# Designing a minibinder against an archaeal Roadblock/LAMTOR2 protein

The target is a Roadblock/LAMTOR2 domain-containing protein from Archaea.

Target sequence: MQKTPSQKWTERIAQYRMKCQNIMELSKSIRYVGLINEYGRTLTGIFRPGLNVLLSNEPARNEFFLVSTMLAMRSKASLAIGNMDSAVLRHDRVTIIVFQRKEGIYYISVNKIVAPDAVNKIIAKIKKII

Starting binder sequence: SEIEDLKIFAQGTKNLLKALRAKGVNPRTVKTLAELSKLVVSEQVDKLIKKVRENGGPQSDIDDLLRIRKEFIDDVNEFIKKVEGDM

Every structure described here, and every gain, loss or tie in binding, is computed rather than measured.

## Around target E38, Y39 and F65

With the binder mutations E43->S and Q44->M, interaction with the target is predicted to be about unchanged. Both sit on helix 2. S43 trades the glutamate's packing and salt bridge with target K76 for a hydrogen bond, while M44 gives up a hydrogen bond to target E38 but still rests against target Y39. The starting design remains the baseline, the best design so far, from which each new mutant is made.

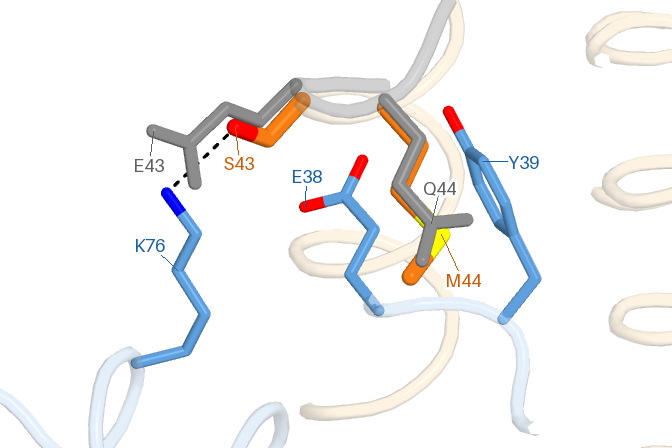
Binder mutations E43->S and Q44->M beside target E38, Y39 and K76, with old side chains in gray, new ones in orange and target residues in blue. Here and below, any dashes link polar atoms that lie close in one sampled model; only those that persist from model to model count as bonds in the text.

Given K47->F, the mutant is expected to fall far short of the baseline in binding. Binder K47, on helix 2, forms a salt bridge with target E38, and with phenylalanine there the binder has no reliable placement on the target. An uncharged ring cannot replace that ion pair, which is the likely reason for the loss. K47 stays.

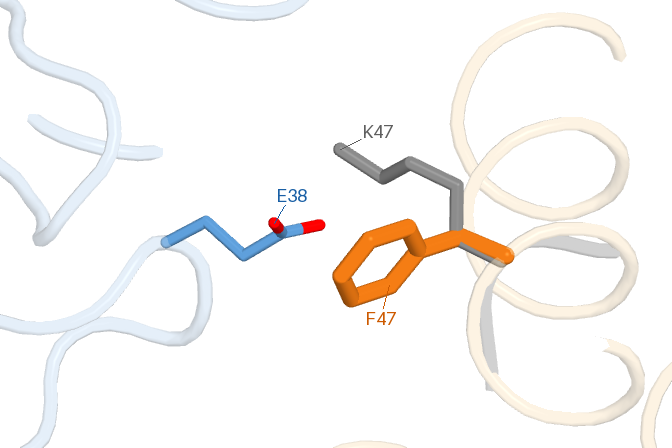
K47->F near target E38, with the mutant laid onto the baseline's pose.

Next comes T13->Y with I73->E, whose predicted binding is weaker than the baseline's. Binder T13, on helix 1, only grazes target F65 and M73, and binder I73, on helix 3, has no lasting contact with the target. The mutant's position is too uncertain to yield contacts. Tyrosine may crowd the interface, or glutamate may unsettle the binder's own fold, and neither is kept.

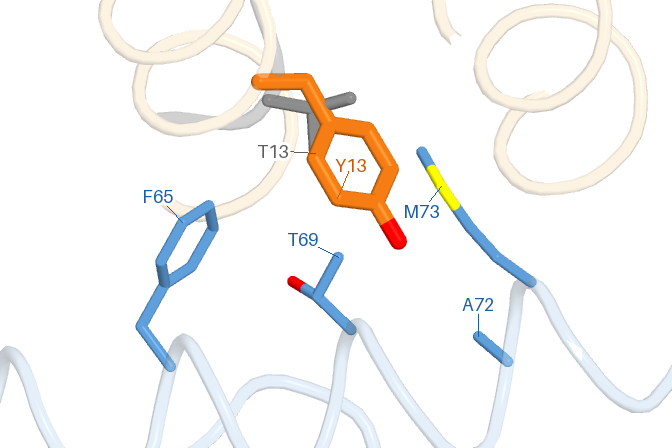
T13->Y with target F65, T69, A72 and M73.

Under Q44->L and L48->I, the interaction is predicted to be disfavored, and the baseline stands. Binder Q44 hydrogen-bonds to target E38 and lies against target Y39, which binder L48 brushes from one turn further along helix 2. No trustworthy arrangement emerges for the mutant. Leucine cannot make the hydrogen bond, but neither can the methionine tolerated earlier, so the shape of either new side chain may matter more.

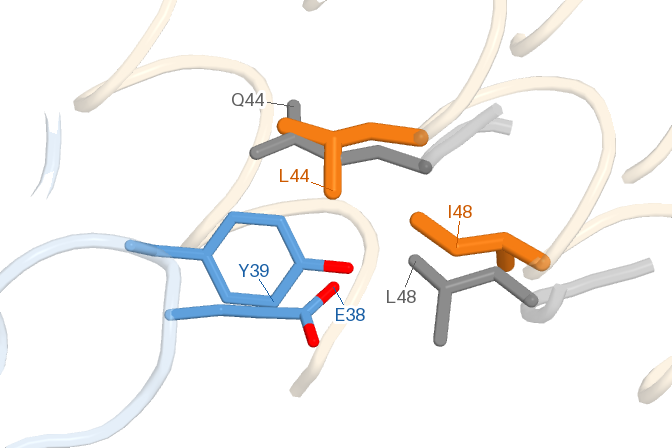
Q44->L and L48->I beside target E38 and Y39.

With F9->V, the mutant is expected to bind far less well than the baseline. Binder F9, on helix 1, nestles against target Y39, F65 and T69, bridging a loop and a helix of the target. With valine, the binder cannot be placed with confidence. The small side chain probably leaves that space unfilled, and valine is also a poor helix former. F9 stays.

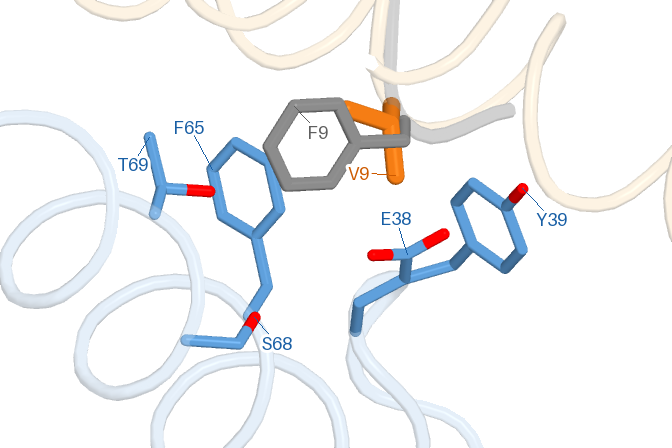
F9->V among target E38, Y39, F65, S68 and T69.

## Along the target surface from E58 to A77

The next mutant carries G12->R and Q44->M, and its computed binding is stronger than the baseline's. Glycine on helix 1 hardly reaches target F65, whereas R12 lies against that ring and forms a salt bridge with target E58, though it also nears the positive target R61. M44 replaces the hydrogen bond to target E38 with packing and keeps its contact with target Y39. Since Q44->M appeared earlier in a neutral pair, arginine is the likelier source of the gain, but it is not tested alone. Both mutations enter the baseline.

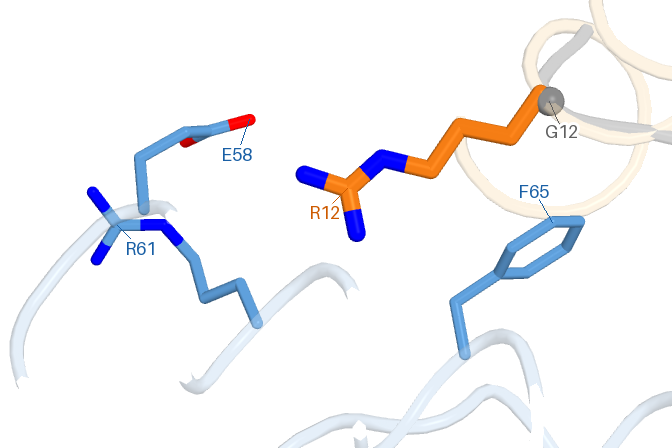
G12->R with target E58, R61 and F65.

Under L6->N and L16->F, both on helix 1, the modelled interaction is strongly disfavored. N6 still meets target Y39, and F16 packs against target F65 and L66 where leucine only skimmed F65. These contacts do not explain the loss. Burying a polar amide in place of leucine may be costly, or the larger ring may fit awkwardly. Both are dropped.

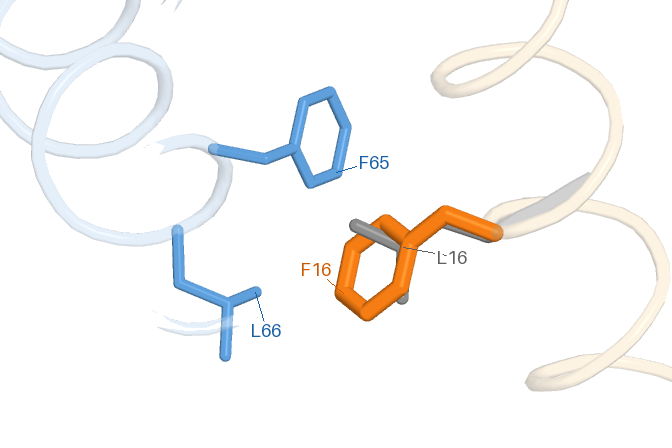
L16->F next to target F65 and L66.

Given E43->L and L48->A, binding is expected to fall short of the baseline, so neither is retained. L43 loses the packing and salt bridge with target K76, while A48, like the leucine, only brushes target Y39. Binder L36 also parts from target K76 and A77, and binder L39 from K76. Removing the charge may loosen this stretch of helix 2, although uncharged S43 was tolerated and the smaller residue at 48 could contribute.

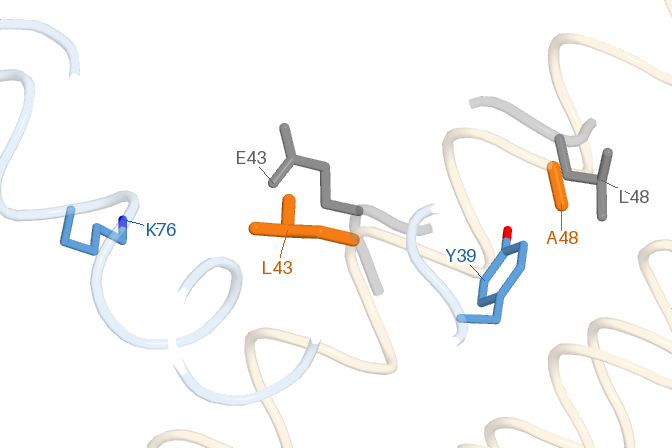
E43->L and L48->A with target Y39 and K76.

For F9->Y with M44->R, predicted binding is weaker than that of the baseline, which stays in place. Y9 keeps the ring contacts with target Y39 and F65 and now hydrogen-bonds to target T69. R44 packs where methionine did, adding a salt bridge to target E38 and a hydrogen bond to its backbone. Elsewhere, binder E2 moves away from target E38, and binder V40 loses target M73. The new polar bonds may not repay the cost of stripping water from these groups.

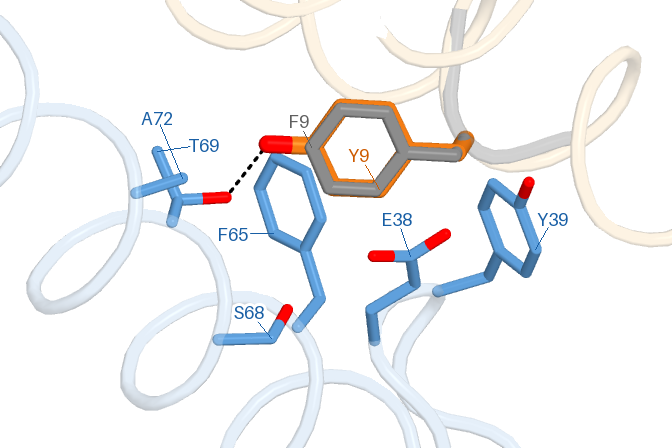
F9->Y among target E38, Y39, F65, S68, T69 and A72.

## The target's Y39 loop and M73 patch

With D5->P and L33->F, the interaction is predicted to be heavily disfavored, and the pair is discarded. Binder D5, on helix 1, hydrogen-bonds to target N37, lies against target Y39 and R41, and forms a salt bridge with R41. Binder L33, on helix 2, only just reaches target M73. The mutant has no dependable pose. Proline removes the charge and can distort a helix, making it the natural suspect, though F33 may share the blame.

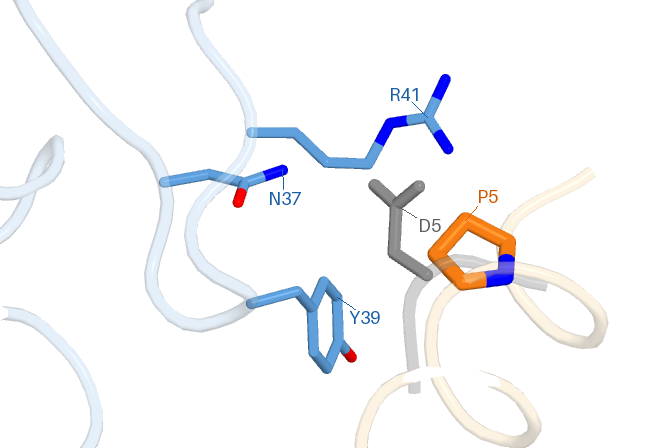
D5->P beside target N37, Y39 and R41.

Given E2->N and L36->W, the mutant is expected to trail the baseline in binding. On helix 1, N2 stays against target Y39 and removes a negative charge near target E38. On helix 2, W36 adds target M73 to leucine's contacts with target K76 and A77. However, binder V40 no longer packs against M73, nor binder E43 against K76, suggesting that the bulky indole displaces its neighbors. Neither mutation is kept.

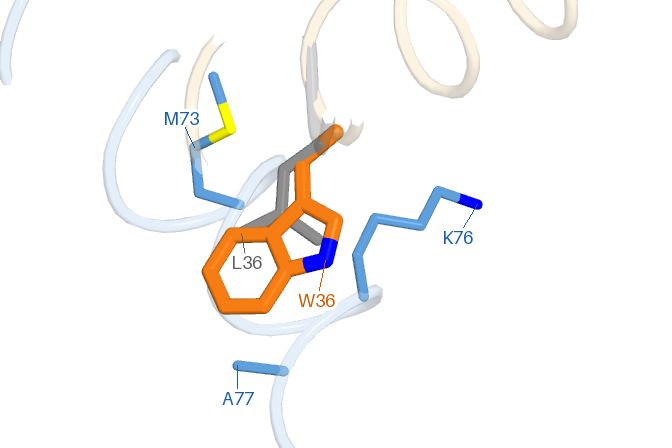
L36->W with target M73, K76 and A77.

Next is F9->Y with M44->Y, whose computed binding is weaker than the baseline's. Y9 again hydrogen-bonds to target T69 while lying against target Y39 and F65, and Y44 meets target E38 and Y39 just as methionine does. The contacts offer no clear cause, though a rigid ring may suit position 44 less than a flexible chain. The baseline is unchanged.

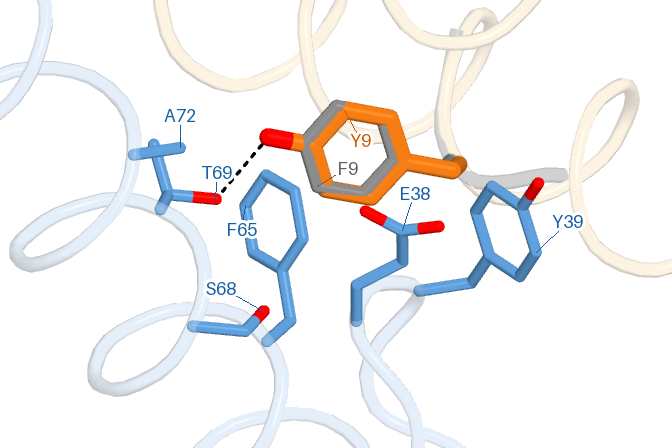
F9->Y with target E38, Y39, F65, S68, T69 and A72 around it.

Under F9->V and M44->F, the predicted interaction is strongly disfavored, and both are set aside. V9 reaches target Y39 and F65 but no longer T69, while F44 keeps methionine's partners, target E38 and Y39. This echoes the large loss with F9->V alone and supports the inference that position 9 needs a large side chain.

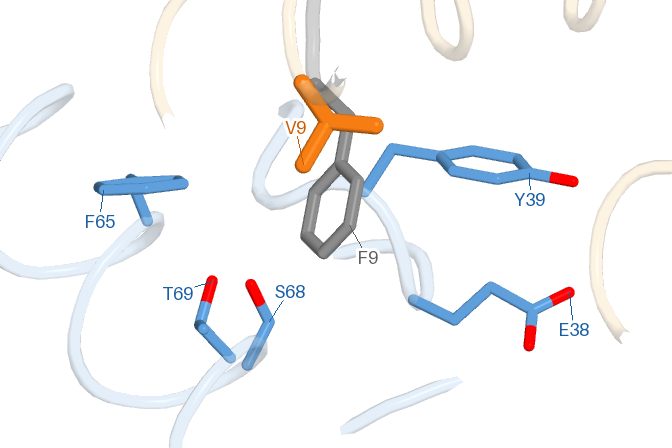
F9->V beside target E38, Y39, F65, S68 and T69.

Given E2->W and V40->Y, the mutant is expected to bind much more weakly than the baseline. Binder E2 lies against target Y39, close to the like charge of target E38, and binder V40, on helix 2, fits against target A72 and M73. Where the mutant sits is uncertain, so its contacts are unknown. Tyrosine may be too large for the space valine occupies, or tryptophan may disturb the start of helix 1. Neither goes forward.

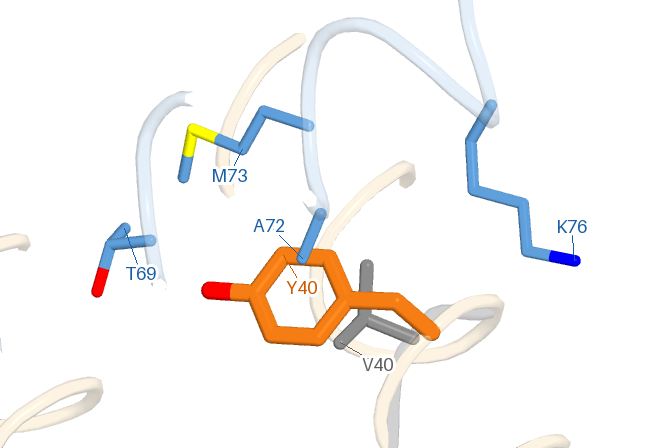
V40->Y with target T69, A72, M73 and K76.

For F9->Y with L36->M, predicted binding is stronger than that of the baseline. Y9 retains target Y39 and F65 and hydrogen-bonds to target T69. Binder position 36 shifts from target K76 and A77 to target M73, which binder L33 now also presses against, while binder L39 and E43 stop packing against K76. Flexible methionine may let helix 2 settle onto this nonpolar patch. The earlier Y9 mutants both replaced M44, which may explain their losses, but neither mutation here is tested alone. Both join the baseline.

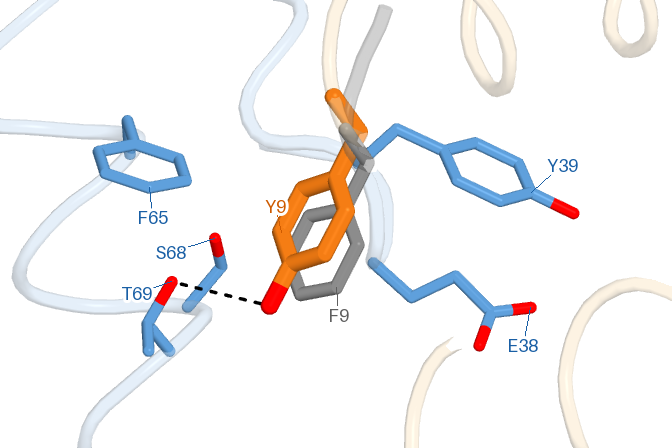
F9->Y among target E38, Y39, F65, S68 and T69.

## Target E38 and the other charged residues

Under M44->R and L48->R, the modelled interaction is strongly disfavored, and both are dropped. R44 keeps methionine's packing against target E38 and Y39, adding a salt bridge to E38 and hydrogen bonds to its backbone and to target S68. R48 loses leucine's light touch on target Y39, and binder E2 also leaves that ring. Two more positive charges beside binder K47 may repel one another, and partly burying R44 may cost more than its bonds return.

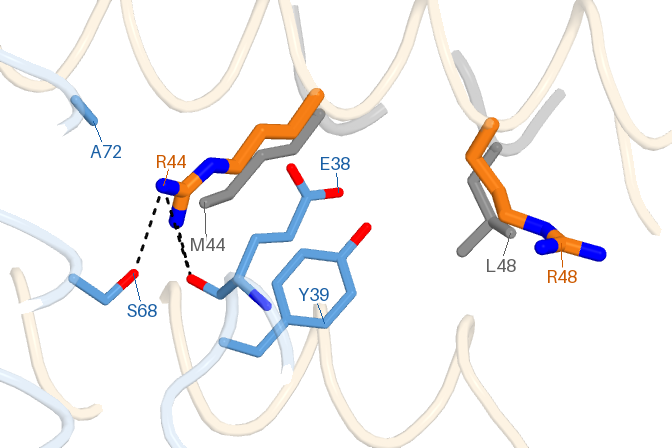
M44->R and L48->R with target E38, Y39, S68 and A72.

Given R12->Y and K47->Y, the mutant is expected to fall far below the baseline in binding. Y12 lies against target R61, N62 and F65, but lacks the baseline arginine's salt bridge to target E58 and hydrogen bond to N62. Y47 gives up the salt bridge to target E38 and finds no lasting partner. Losing both ion pairs probably outweighs any relief from repulsion near R61. R12 and K47 stay.

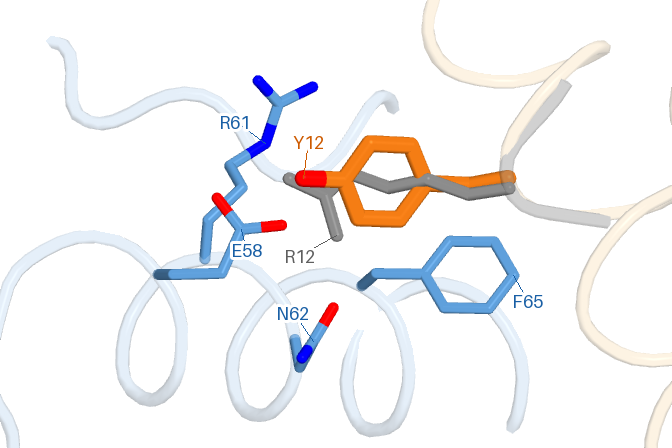
R12->Y beside target E58, R61, N62 and F65.

Next comes I8->E, whose computed binding is stronger than the baseline's. Isoleucine at this helix 1 position makes no consistent contact with the target, whereas E8 forms salt bridges with both target R41 and R61. Its negative charge may also ease the repulsion between binder R12 and target R61. The gain comes even though binder E43 loses its salt bridge to target K76, and E8 enters the baseline.

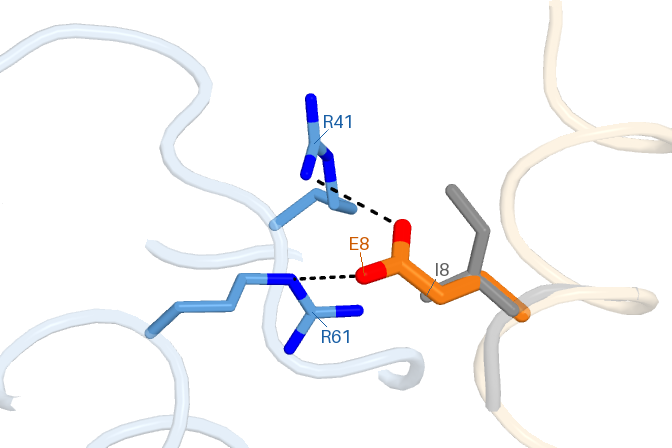
I8->E with target R41 and R61.

Under L6->F and M44->Y, the interaction is predicted to be disfavored. F6 rests against target Y39 as leucine does, Y44 keeps methionine's contacts with target E38 and Y39, and binder E43 regains its salt bridge to target K76. Nothing in these contacts accounts for the loss, though two more rings around Y39 may be a tight fit. Neither mutation is kept.

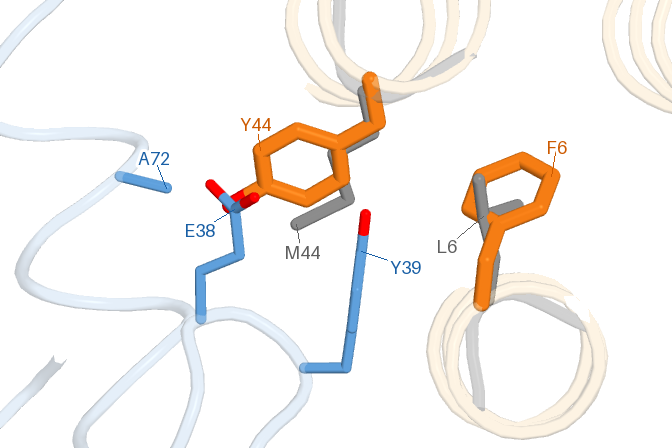
M44->Y and L6->F beside target E38 and Y39.

## The interface as a whole

The best design overall carries I8->E, F9->Y, G12->R, L36->M and Q44->M. It is predicted to bind far better than the starting design, and its interface is modelled with confidence.

Final binder sequence: SEIEDLKEYAQRTKNLLKALRAKGVNPRTVKTLAEMSKLVVSEMVDKLIKKVRENGGPQSDIDDLLRIRKEFIDDVNEFIKKVEGDM

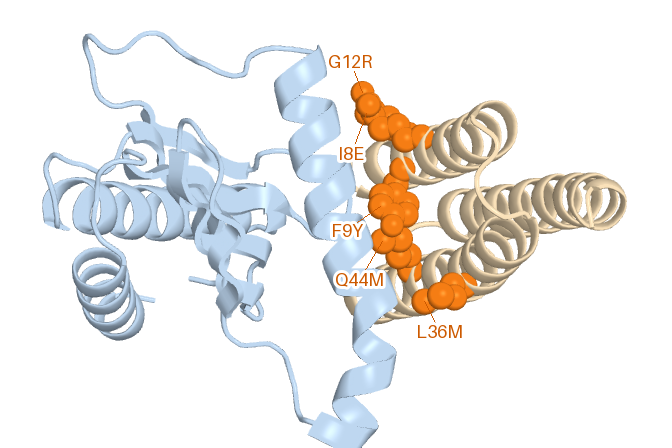
The whole final complex, with the target in pale blue, the binder in pale orange and the side chains that differ from the start as orange spheres.

The predictions favor a largely nonpolar center built around an aromatic ring at binder position 9, which spans target Y39 and F65 and, as tyrosine, hydrogen-bonds to target T69. Around it, binder L6 and a flexible M44 cover target Y39, and binder L16 meets target F65. Binder L33 and M36 lie on target M73, and the small binder V40 fits against target A72.

Around that center, the predictions favor complementary charges: acidic residues at binder positions 5 and 8 for target R41, with E8 also reaching target R61, arginine at 12 for target E58, and lysine at 47 for target E38. The salt bridge to target K76 appears dispensable.

The clearest things to avoid, each predicted to be very costly alone, are shrinking binder position 9 to valine and replacing K47 with phenylalanine. Proline at 5, arginine or a ring at 44, replacements for L48, and bulky aromatics at 2, 6, 13, 16, 33, 36 or 40 also appear in mutants with weaker predicted binding, though always alongside a second mutation. Several of those mutants add contacts, so the predictions seem to reward fit and well-placed charge more than extra contact as such.